# Tuning an antibody Fv against molybdopterin converting factor subunit 1

The starting design is an antibody Fv that sits across a helix and neighbouring loops of its target, molybdopterin converting factor subunit 1 from Bacillota. Every structure and outcome here is predicted by computer, not measured.

Starting design: VH: QVQLVQSGAEVKKPGASVKVSCKASGYTEDAPGVHWVRQAPGQGLEWMGYINEELDLRKYNEKFKGKATMTSDTSASTAYMELSSLRSDDTAVYYCARPLNYTWSMAYWGQGTTVTVSS VL: DIVMTQSPSTLSASVGDRVTITCKASQSIRGYVAWYQQKPGKAPKLLISDDGDLESGVPSRFSGSGSGTEFTLTISSLQPDDFATYFCQQATPQPRTFGQGTKLEIK

Target: MKIEVRLFAYFREGRDKKYFMEINKENITSRHILEELNIKVEEVAILLINGRDGKVDTLLKDGDVLSLFPPVGGG

Co-folded model of the target and the binder:
Amino acid sequence: MKIEVRLFAYFREGRDKKYFMEINKENITSRHILEELNIKVEEVAILLINGRDGKVDTLLKDGDVLSLFPPVGGG
Amino acid sequence: QVQLVQSGAEVKKPGASVKVSCKASGYTEDAPGVHWVRQAPGQGLEWMGYINEELDLRKYNEKFKGKATMTSDTSASTAYMELSSLRSDDTAVYYCARPLNYTWSMAYWGQGTTVTVSS
Amino acid sequence: DIVMTQSPSTLSASVGDRVTITCKASQSIRGYVAWYQQKPGKAPKLLISDDGDLESGVPSRFSGSGSGTEFTLTISSLQPDDFATYFCQQATPQPRTFGQGTKLEIK
Repeated sequence: MKIEVRLFAYFREGRDKKYFMEINKENITSRHILEELNIKVEEVAILLINGRDGKVDTLLKDGDVLSLFPPVGGG
Repeated sequence: QVQLVQSGAEVKKPGASVKVSCKASGYTEDAPGVHWVRQAPGQGLEWMGYINEELDLRKYNEKFKGKATMTSDTSASTAYMELSSLRSDDTAVYYCARPLNYTWSMAYWGQGTTVTVSS
Repeated sequence: DIVMTQSPSTLSASVGDRVTITCKASQSIRGYVAWYQQKPGKAPKLLISDDGDLESGVPSRFSGSGSGTEFTLTISSLQPDDFATYFCQQATPQPRTFGQGTKLEIK
């Protein structure tokens, strides 16, 4: 499957703004992607799958776009 | 508790290649990924890259692209790192390591594999 | 890449001393750095994770602190087992980088 991952705000620090991942494995979730990108689940304030609120353990499908936002920090 | 056991020491000539293995044993609910770290004689630690065995994805430190190839055999719980076109400055101890859960610190380390490239 | 610079490079101290090792990042990093201890001929041992937590089985005389660009490892009362080389490590952002090490020697 091919997944597009979009990072926002400080998640871009030391990372690209966008990733294209080709994953030839089954039962892949956003949690797997977070682990790959070294982003803790607790750091994710908003997780969108194709522009809609998603859950971290929902299975991803070919062509999905995952958007990840950290908290709008108190600074 | 996870144990990482690496293959034995290797002595190679310049131009050869070497494949180091890292076998995991014991219970693990840890985050995926086997990391490779090198330490040249009398030097510090250098992160070489990792393989995410769950996604079959690899990420290399730019310094080691084209030098190192990381693979895994999940049925054998074993990760591999192959070093190609060996030079004398590839002489080092090579470690495999794994983080614990979502911590990106290396909680588990193999015993190290000494690779010596004699000129 | 973020460069992690440790100071001092070598530290001589006596049993019972309070010692502090500093690790400076070339850019601000979020969270903590990890700290490792390495004895000759041995693999590194994780002391303090990048969450700031002391690892299981590590004596409470070890502590980590800092944020942004400056981080410290403190040993409150040095013991004979503590003479080793110490490394800091950052993991966010990528790639992961280590400090060059601090050798802690008996005075």

Binder residues carry HC (heavy chain) or LC (light chain), numbered sequentially along each chain; all others belong to the target.

The HC loops cover the helix bearing His32, Glu35 and Glu36, and reach Ile23, Ile28 and Asn38. LC Arg30 rests against Tyr10, LC Pro93 meets Gly14, and LC Asp51 forms a salt bridge with Lys40. Each step modifies the baseline, the best design so far, and is compared with it.

## LC Arg96Pro

What does proline do at this CDR-L3 position?

LC Arg96Pro scores far below the baseline and is dropped. The arginine only grazes Asn38, yet the variant cannot be placed reliably on the target. Proline's constrained backbone may distort the loop.

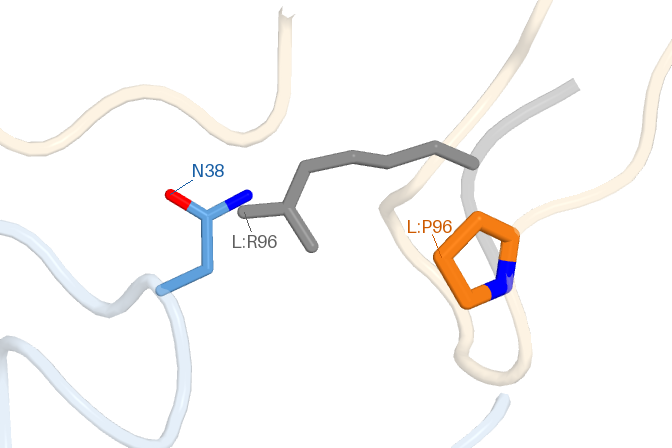
LC Arg96Pro beside Asn38, with the old side chain gray, the new one orange and the target blue. Throughout, dashed lines are the polar contacts of just the one model drawn; the text goes by what most predictions agree on, which may be fewer bonds.

## LC Thr92Leu

How does leucine fare in the same loop?

LC Thr92Leu is superior by the score and becomes the baseline. Threonine hardly reaches Arg15, whereas leucine lies against both Gly14 and Arg15. The larger nonpolar side chain probably covers this target loop better, although HC Tyr102 loses contact with Val41.

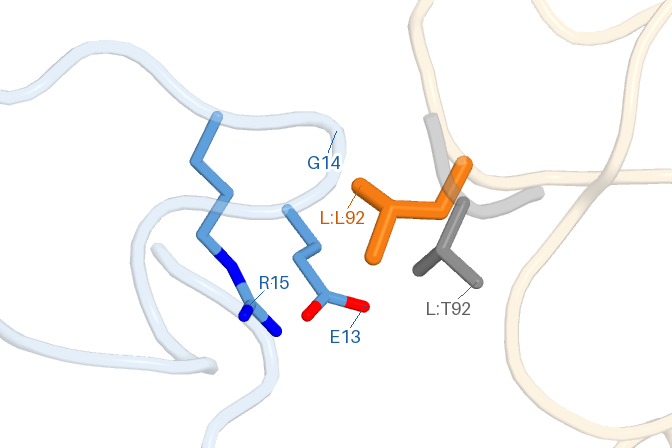
LC Thr92Leu near Glu13, Gly14 and Arg15, with the old binder laid onto the new pose.

## LC Ala91Asp

What if the adjacent alanine becomes acidic?

The predicted effect of LC Ala91Asp is negative, so alanine stays. It has no persistent contact, while aspartate hydrogen-bonds to Asn38 through backbone and side chain. Stripping water from a charged group may cost more than those bonds return.

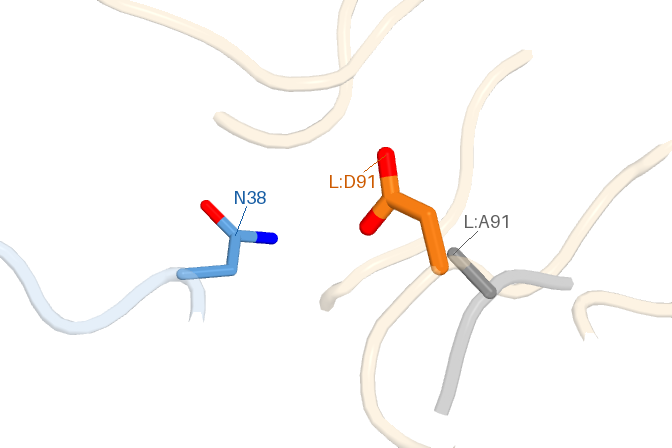
LC Ala91Asp beside Asn38.

## HC Arg58Ile

What follows when isoleucine replaces this CDR-H2 arginine?

HC Arg58Ile is far inferior by the score and is discarded. The arginine has no lasting hold on the target, and the variant yields no dependable pose. Contacts do not explain the loss.

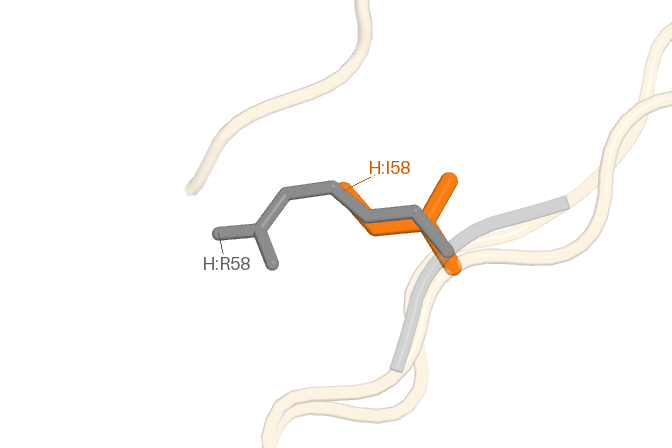
HC Arg58Ile, with no target residue close enough to draw.

## HC Pro32Glu

How does glutamate suit CDR-H1?

HC Pro32Glu makes binding much less likely, by the model, and proline remains. Proline rests against Glu35; with glutamate, the binder's placement is uncertain. Repulsion from Glu35 or a changed loop shape could be responsible.

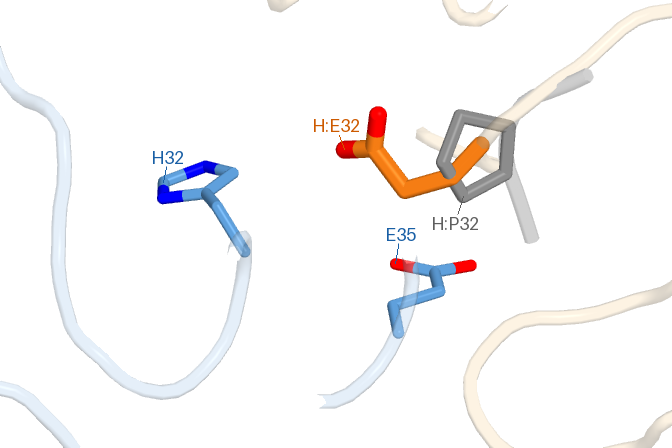
HC Pro32Glu near the target's His32 and Glu35.

## HC Glu54Ile

What happens when a CDR-H2 glutamate turns nonpolar?

HC Glu54Ile scores above the baseline and is carried forward. Both side chains contact His32, but glutamate also holds a negative charge near Glu35. Isoleucine likely relieves that repulsion while preserving the packing.

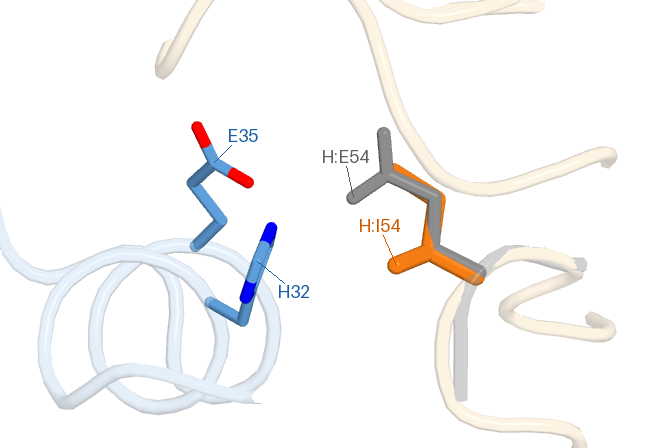
HC Glu54Ile with His32 and Glu35.

## HC Tyr102Arg

How does arginine compare with tyrosine in CDR-H3?

HC Tyr102Arg scores about level with the baseline and is not adopted. Tyrosine lies against Glu35 and Lys40, while arginine only brushes Lys40 and Glu42, and the LC Asp51 salt bridge disappears. Attraction to nearby acids might offset these losses.

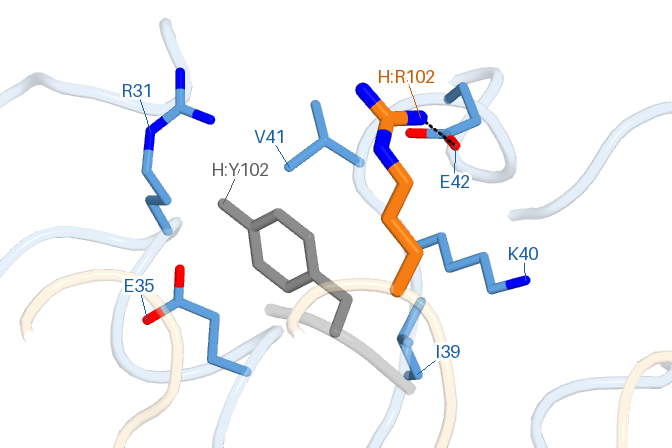
HC Tyr102Arg among Arg31, Glu35, Ile39, Lys40, Val41 and Glu42.

## HC Tyr102Arg and LC Gly31Asn

And if that arginine comes with an asparagine in CDR-L1?

Together, HC Tyr102Arg and LC Gly31Asn have a positive predicted effect, and both enter the baseline. Arginine keeps tyrosine's Glu35 contact but not its Lys40 contact. HC Leu55 gains Ile33, and HC Trp104 gains Glu36 and a hydrogen bond to the Glu35 backbone, though LC Arg30 loses a salt bridge to Glu13.

Since arginine alone is neutral, the asparagine appears to matter, by itself or in combination. Neither it nor the glycine contacts the target steadily, so its influence is probably indirect.

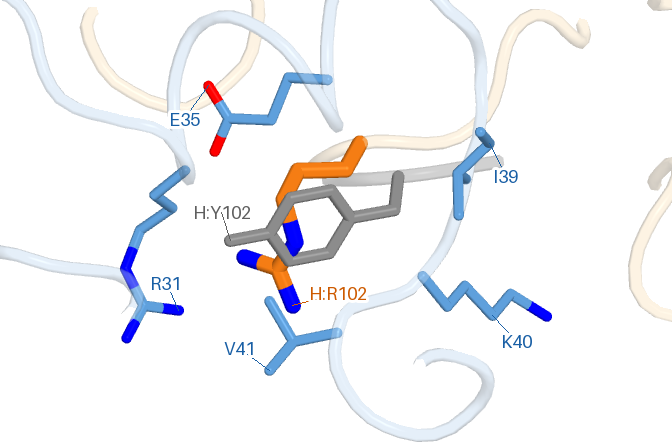
HC Tyr102Arg among Arg31, Glu35, Ile39, Lys40 and Val41.

## LC Leu92His

What does histidine do in place of the new leucine?

LC Leu92His is inferior by the score, so leucine stays. Histidine retains the Gly14 and Arg15 contacts and adds a hydrogen bond to the Gly14 backbone. However, HC Trp104 and LC Ser28 lose their bonds to Glu35 and Glu13, suggesting that accommodating it unsettles the wider interface.

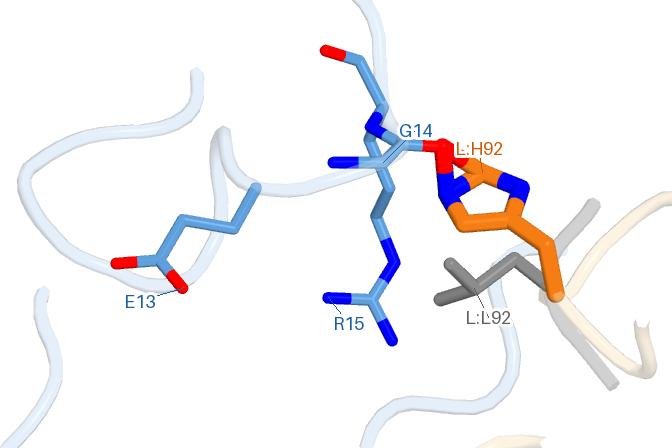
LC Leu92His with Glu13, Gly14 and Arg15.

## LC Arg30Lys

Are arginine and lysine interchangeable here?

LC Arg30Lys scores below the baseline and is set aside. Arginine touches Tyr10 and Glu13, lysine only Tyr10, and the LC Asp51 salt bridge is lost too. Arginine's reach and broad, flat tip may matter beyond its charge.

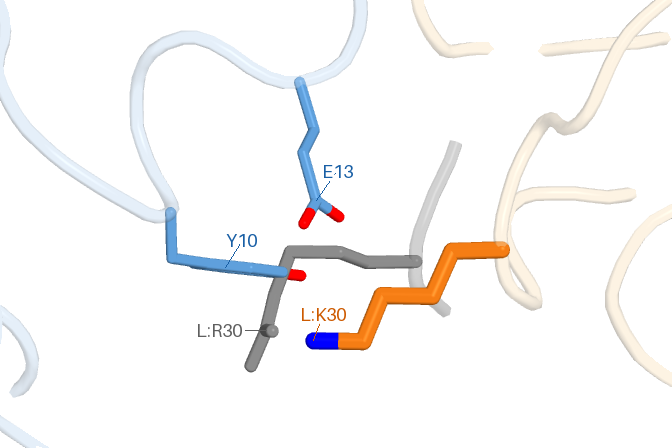
LC Arg30Lys beside Tyr10 and Glu13.

## HC Asn52Lys and HC Arg102Ser

What comes of moving a positive charge from CDR-H3 to CDR-H2?

The predicted effect of HC Asn52Lys with HC Arg102Ser is strongly negative; neither is kept. Lysine replaces asparagine's hydrogen bond to Glu36 with salt bridges to Glu35 and Glu36, and serine still meets Glu35. Meanwhile, HC Tyr50, HC Ile54 and HC Leu55 each lose packing. Lysine may crowd its neighbours, but this step cannot separate the substitutions.

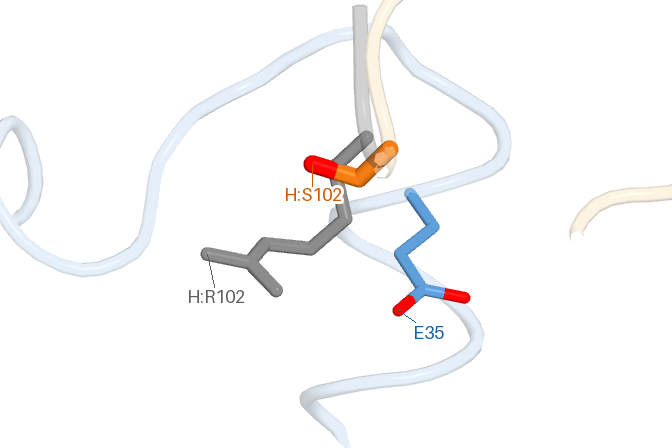
HC Arg102Ser beside Glu35.

## HC Arg102Asn

How does asparagine fare at this CDR-H3 site?

With HC Arg102Asn the design is less likely to bind, by the model, so arginine remains. Packing against Glu35 gives way to glancing contacts with Glu35, Asn38 and Lys40. The short polar side chain seems to fit more loosely.

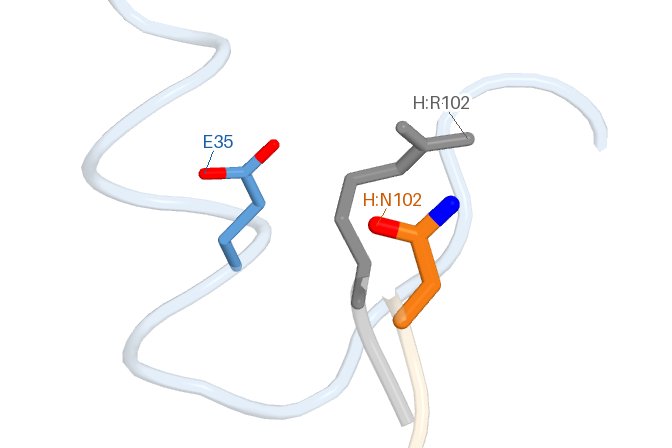
HC Arg102Asn beside Glu35.

## HC Lys59Ile

What if a CDR-H2 lysine becomes isoleucine?

HC Lys59Ile scores far below the baseline and is dropped. Either residue only skims Glu36, but HC Tyr50 loses its packing there and the LC Asp51 salt bridge breaks. Lysine's charge may complement the acidic helix even without close contact.

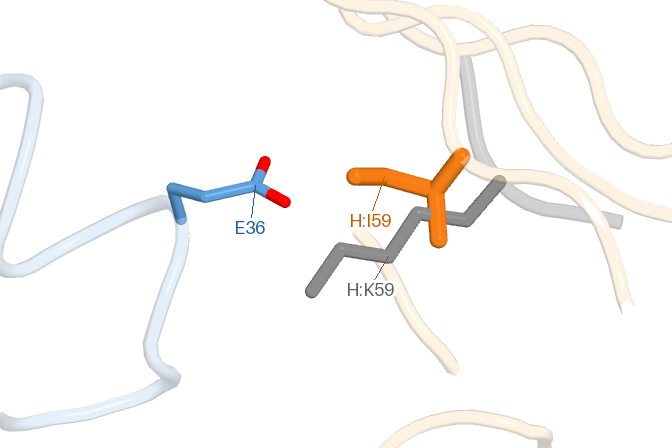
HC Lys59Ile near Glu36.

## HC Arg102Val and HC Trp104His

What do two smaller side chains do in CDR-H3?

HC Arg102Val with HC Trp104His is roughly neutral by the score, and the baseline stands. Valine keeps Glu35 and adds Asn38, Ile39 and Lys40. Histidine keeps Asn38 but lacks tryptophan's Glu36 contact and bond to the Glu35 backbone. Gains and losses may cancel.

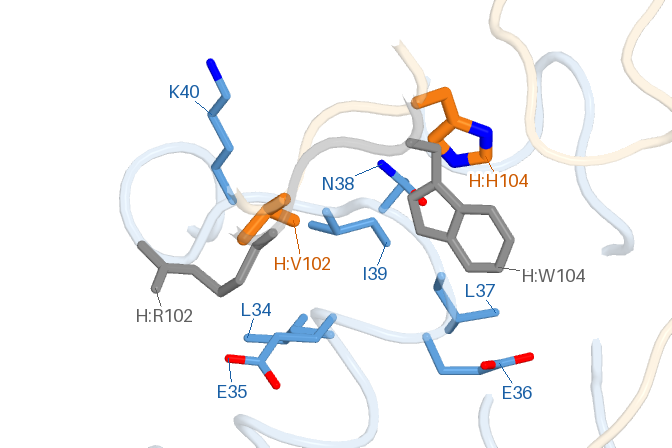
HC Trp104His and HC Arg102Val along the target from Leu34 to Lys40.

## HC Lys59Tyr and LC Ser28Lys

What results when one chain loses a lysine and the other gains one?

HC Lys59Tyr with LC Ser28Lys is inferior by the score, and both are discarded. The faint Glu36 contact and serine's hydrogen bond to Glu13 vanish, and neither new residue engages the target consistently. Either substitution could be responsible.

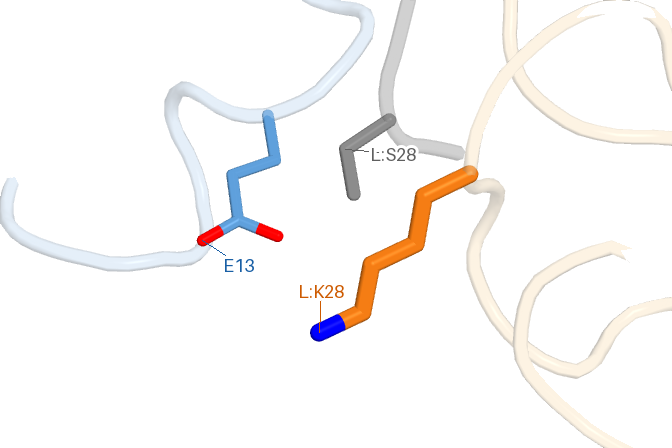
LC Ser28Lys near Glu13.

## HC Leu55Ile

Does exchanging leucine for its isomer matter?

HC Leu55Ile has a large negative predicted effect, so leucine stays. Isoleucine still meets Ile23, Ile28, His32 and Glu36 but misses Ile33. Branching nearer the backbone may fit this largely hydrophobic patch poorly, though the lost contact hardly explains so large a drop.

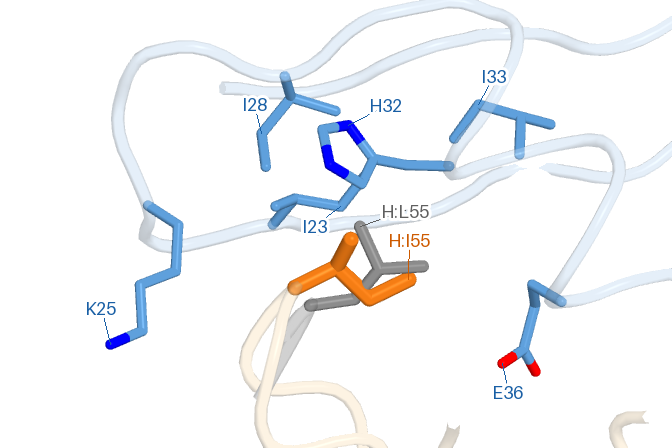
HC Leu55Ile among Ile23, Lys25, Ile28, His32, Ile33 and Glu36.

## HC Trp104Lys

How does lysine compare with the CDR-H3 tryptophan?

By the model, HC Trp104Lys makes binding less likely, and it is not kept. Lysine retains Asn38 but loses Glu36 and the bond to the Glu35 backbone. A flexible charged chain apparently cannot replace the ring's broad surface and fixed hydrogen-bond donor.

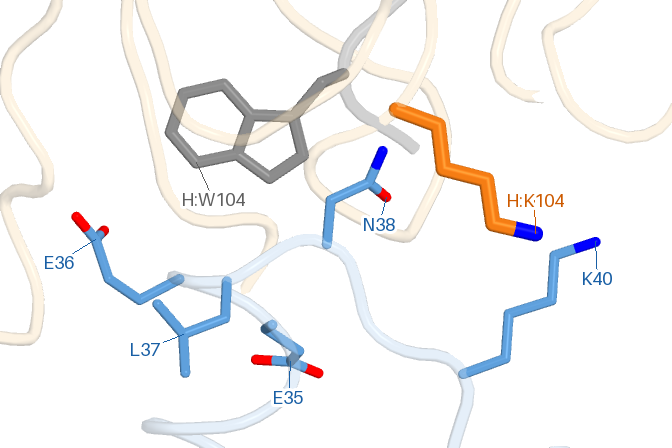
HC Trp104Lys with Glu35, Glu36, Leu37, Asn38 and Lys40.

## LC Arg30Tyr and LC Asp51Leu

What happens when two charged LC residues become neutral?

LC Arg30Tyr with LC Asp51Leu scores below the baseline, which is retained. Tyrosine preserves arginine's contacts with Tyr10 and Glu13, while leucine gives up the Lys40 salt bridge. LC Asp50 takes over that bridge but loses its hydrogen bond to Asn38. This exchange may be costly, though neither substitution is tested alone.

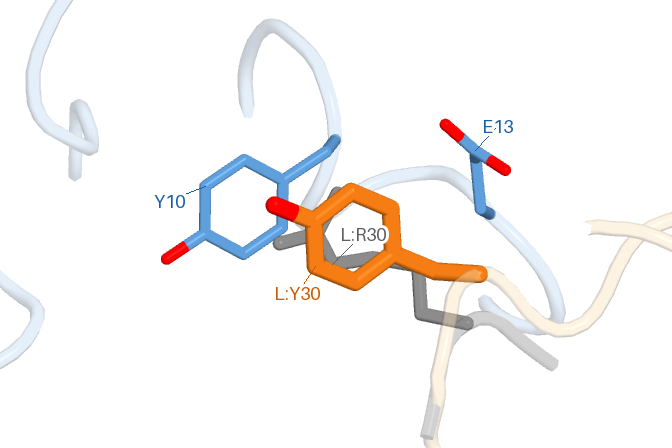
LC Arg30Tyr beside Tyr10 and Glu13.

## The design with HC Glu54Ile, HC Tyr102Arg, LC Gly31Asn and LC Thr92Leu

The best design overall carries these four substitutions. It scores far above the start, and its interface is predicted with moderate confidence.

Final design: VH: QVQLVQSGAEVKKPGASVKVSCKASGYTEDAPGVHWVRQAPGQGLEWMGYINEILDLRKYNEKFKGKATMTSDTSASTAYMELSSLRSDDTAVYYCARPLNRTWSMAYWGQGTTVTVSS VL: DIVMTQSPSTLSASVGDRVTITCKASQSIRNYVAWYQQKPGKAPKLLISDDGDLESGVPSRFSGSGSGTEFTLTISSLQPDDFATYFCQQALPQPRTFGQGTKLEIK

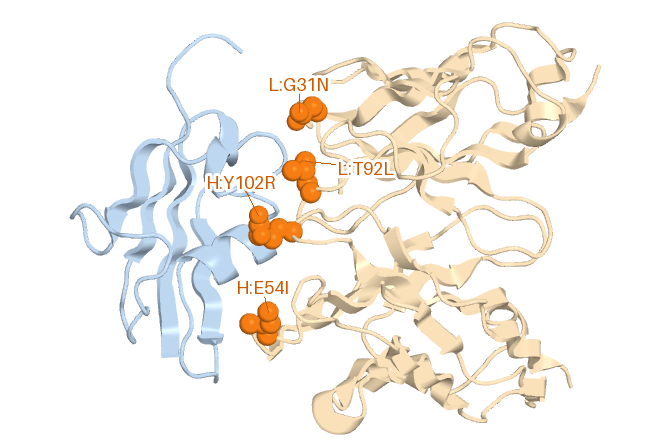
The final complex, with the target pale blue, the binder pale orange and the substituted side chains as orange spheres.

## What does this target want from a binder?

Along the acidic helix, the predictions favor close packing and hydrogen bonds: leucine at HC 55, a nonpolar residue at HC 54, HC Tyr50 and HC Asn52 bonding to Glu36, and tryptophan at HC 104. HC 102 accepts arginine or tyrosine, or valine when paired with HC His104.

Toward the target's loops, they favor leucine at LC 92 against Gly14 and Arg15, LC Ser28 and LC Arg30 at Glu13, and LC Asp50 and LC Asp51 facing Asn38 and Lys40. They also favor LC Asn31 alongside HC Arg102, and retaining HC Arg58, HC Lys59 and LC Arg96, despite little direct contact.

The predictions disfavor acids near Glu35 or at LC 91, proline at LC 96, and isoleucine at HC 55. Variants that gain a hydrogen bond or salt bridge while losing established contacts often score lower, so the fit of the whole interface appears to count for more than any added bond.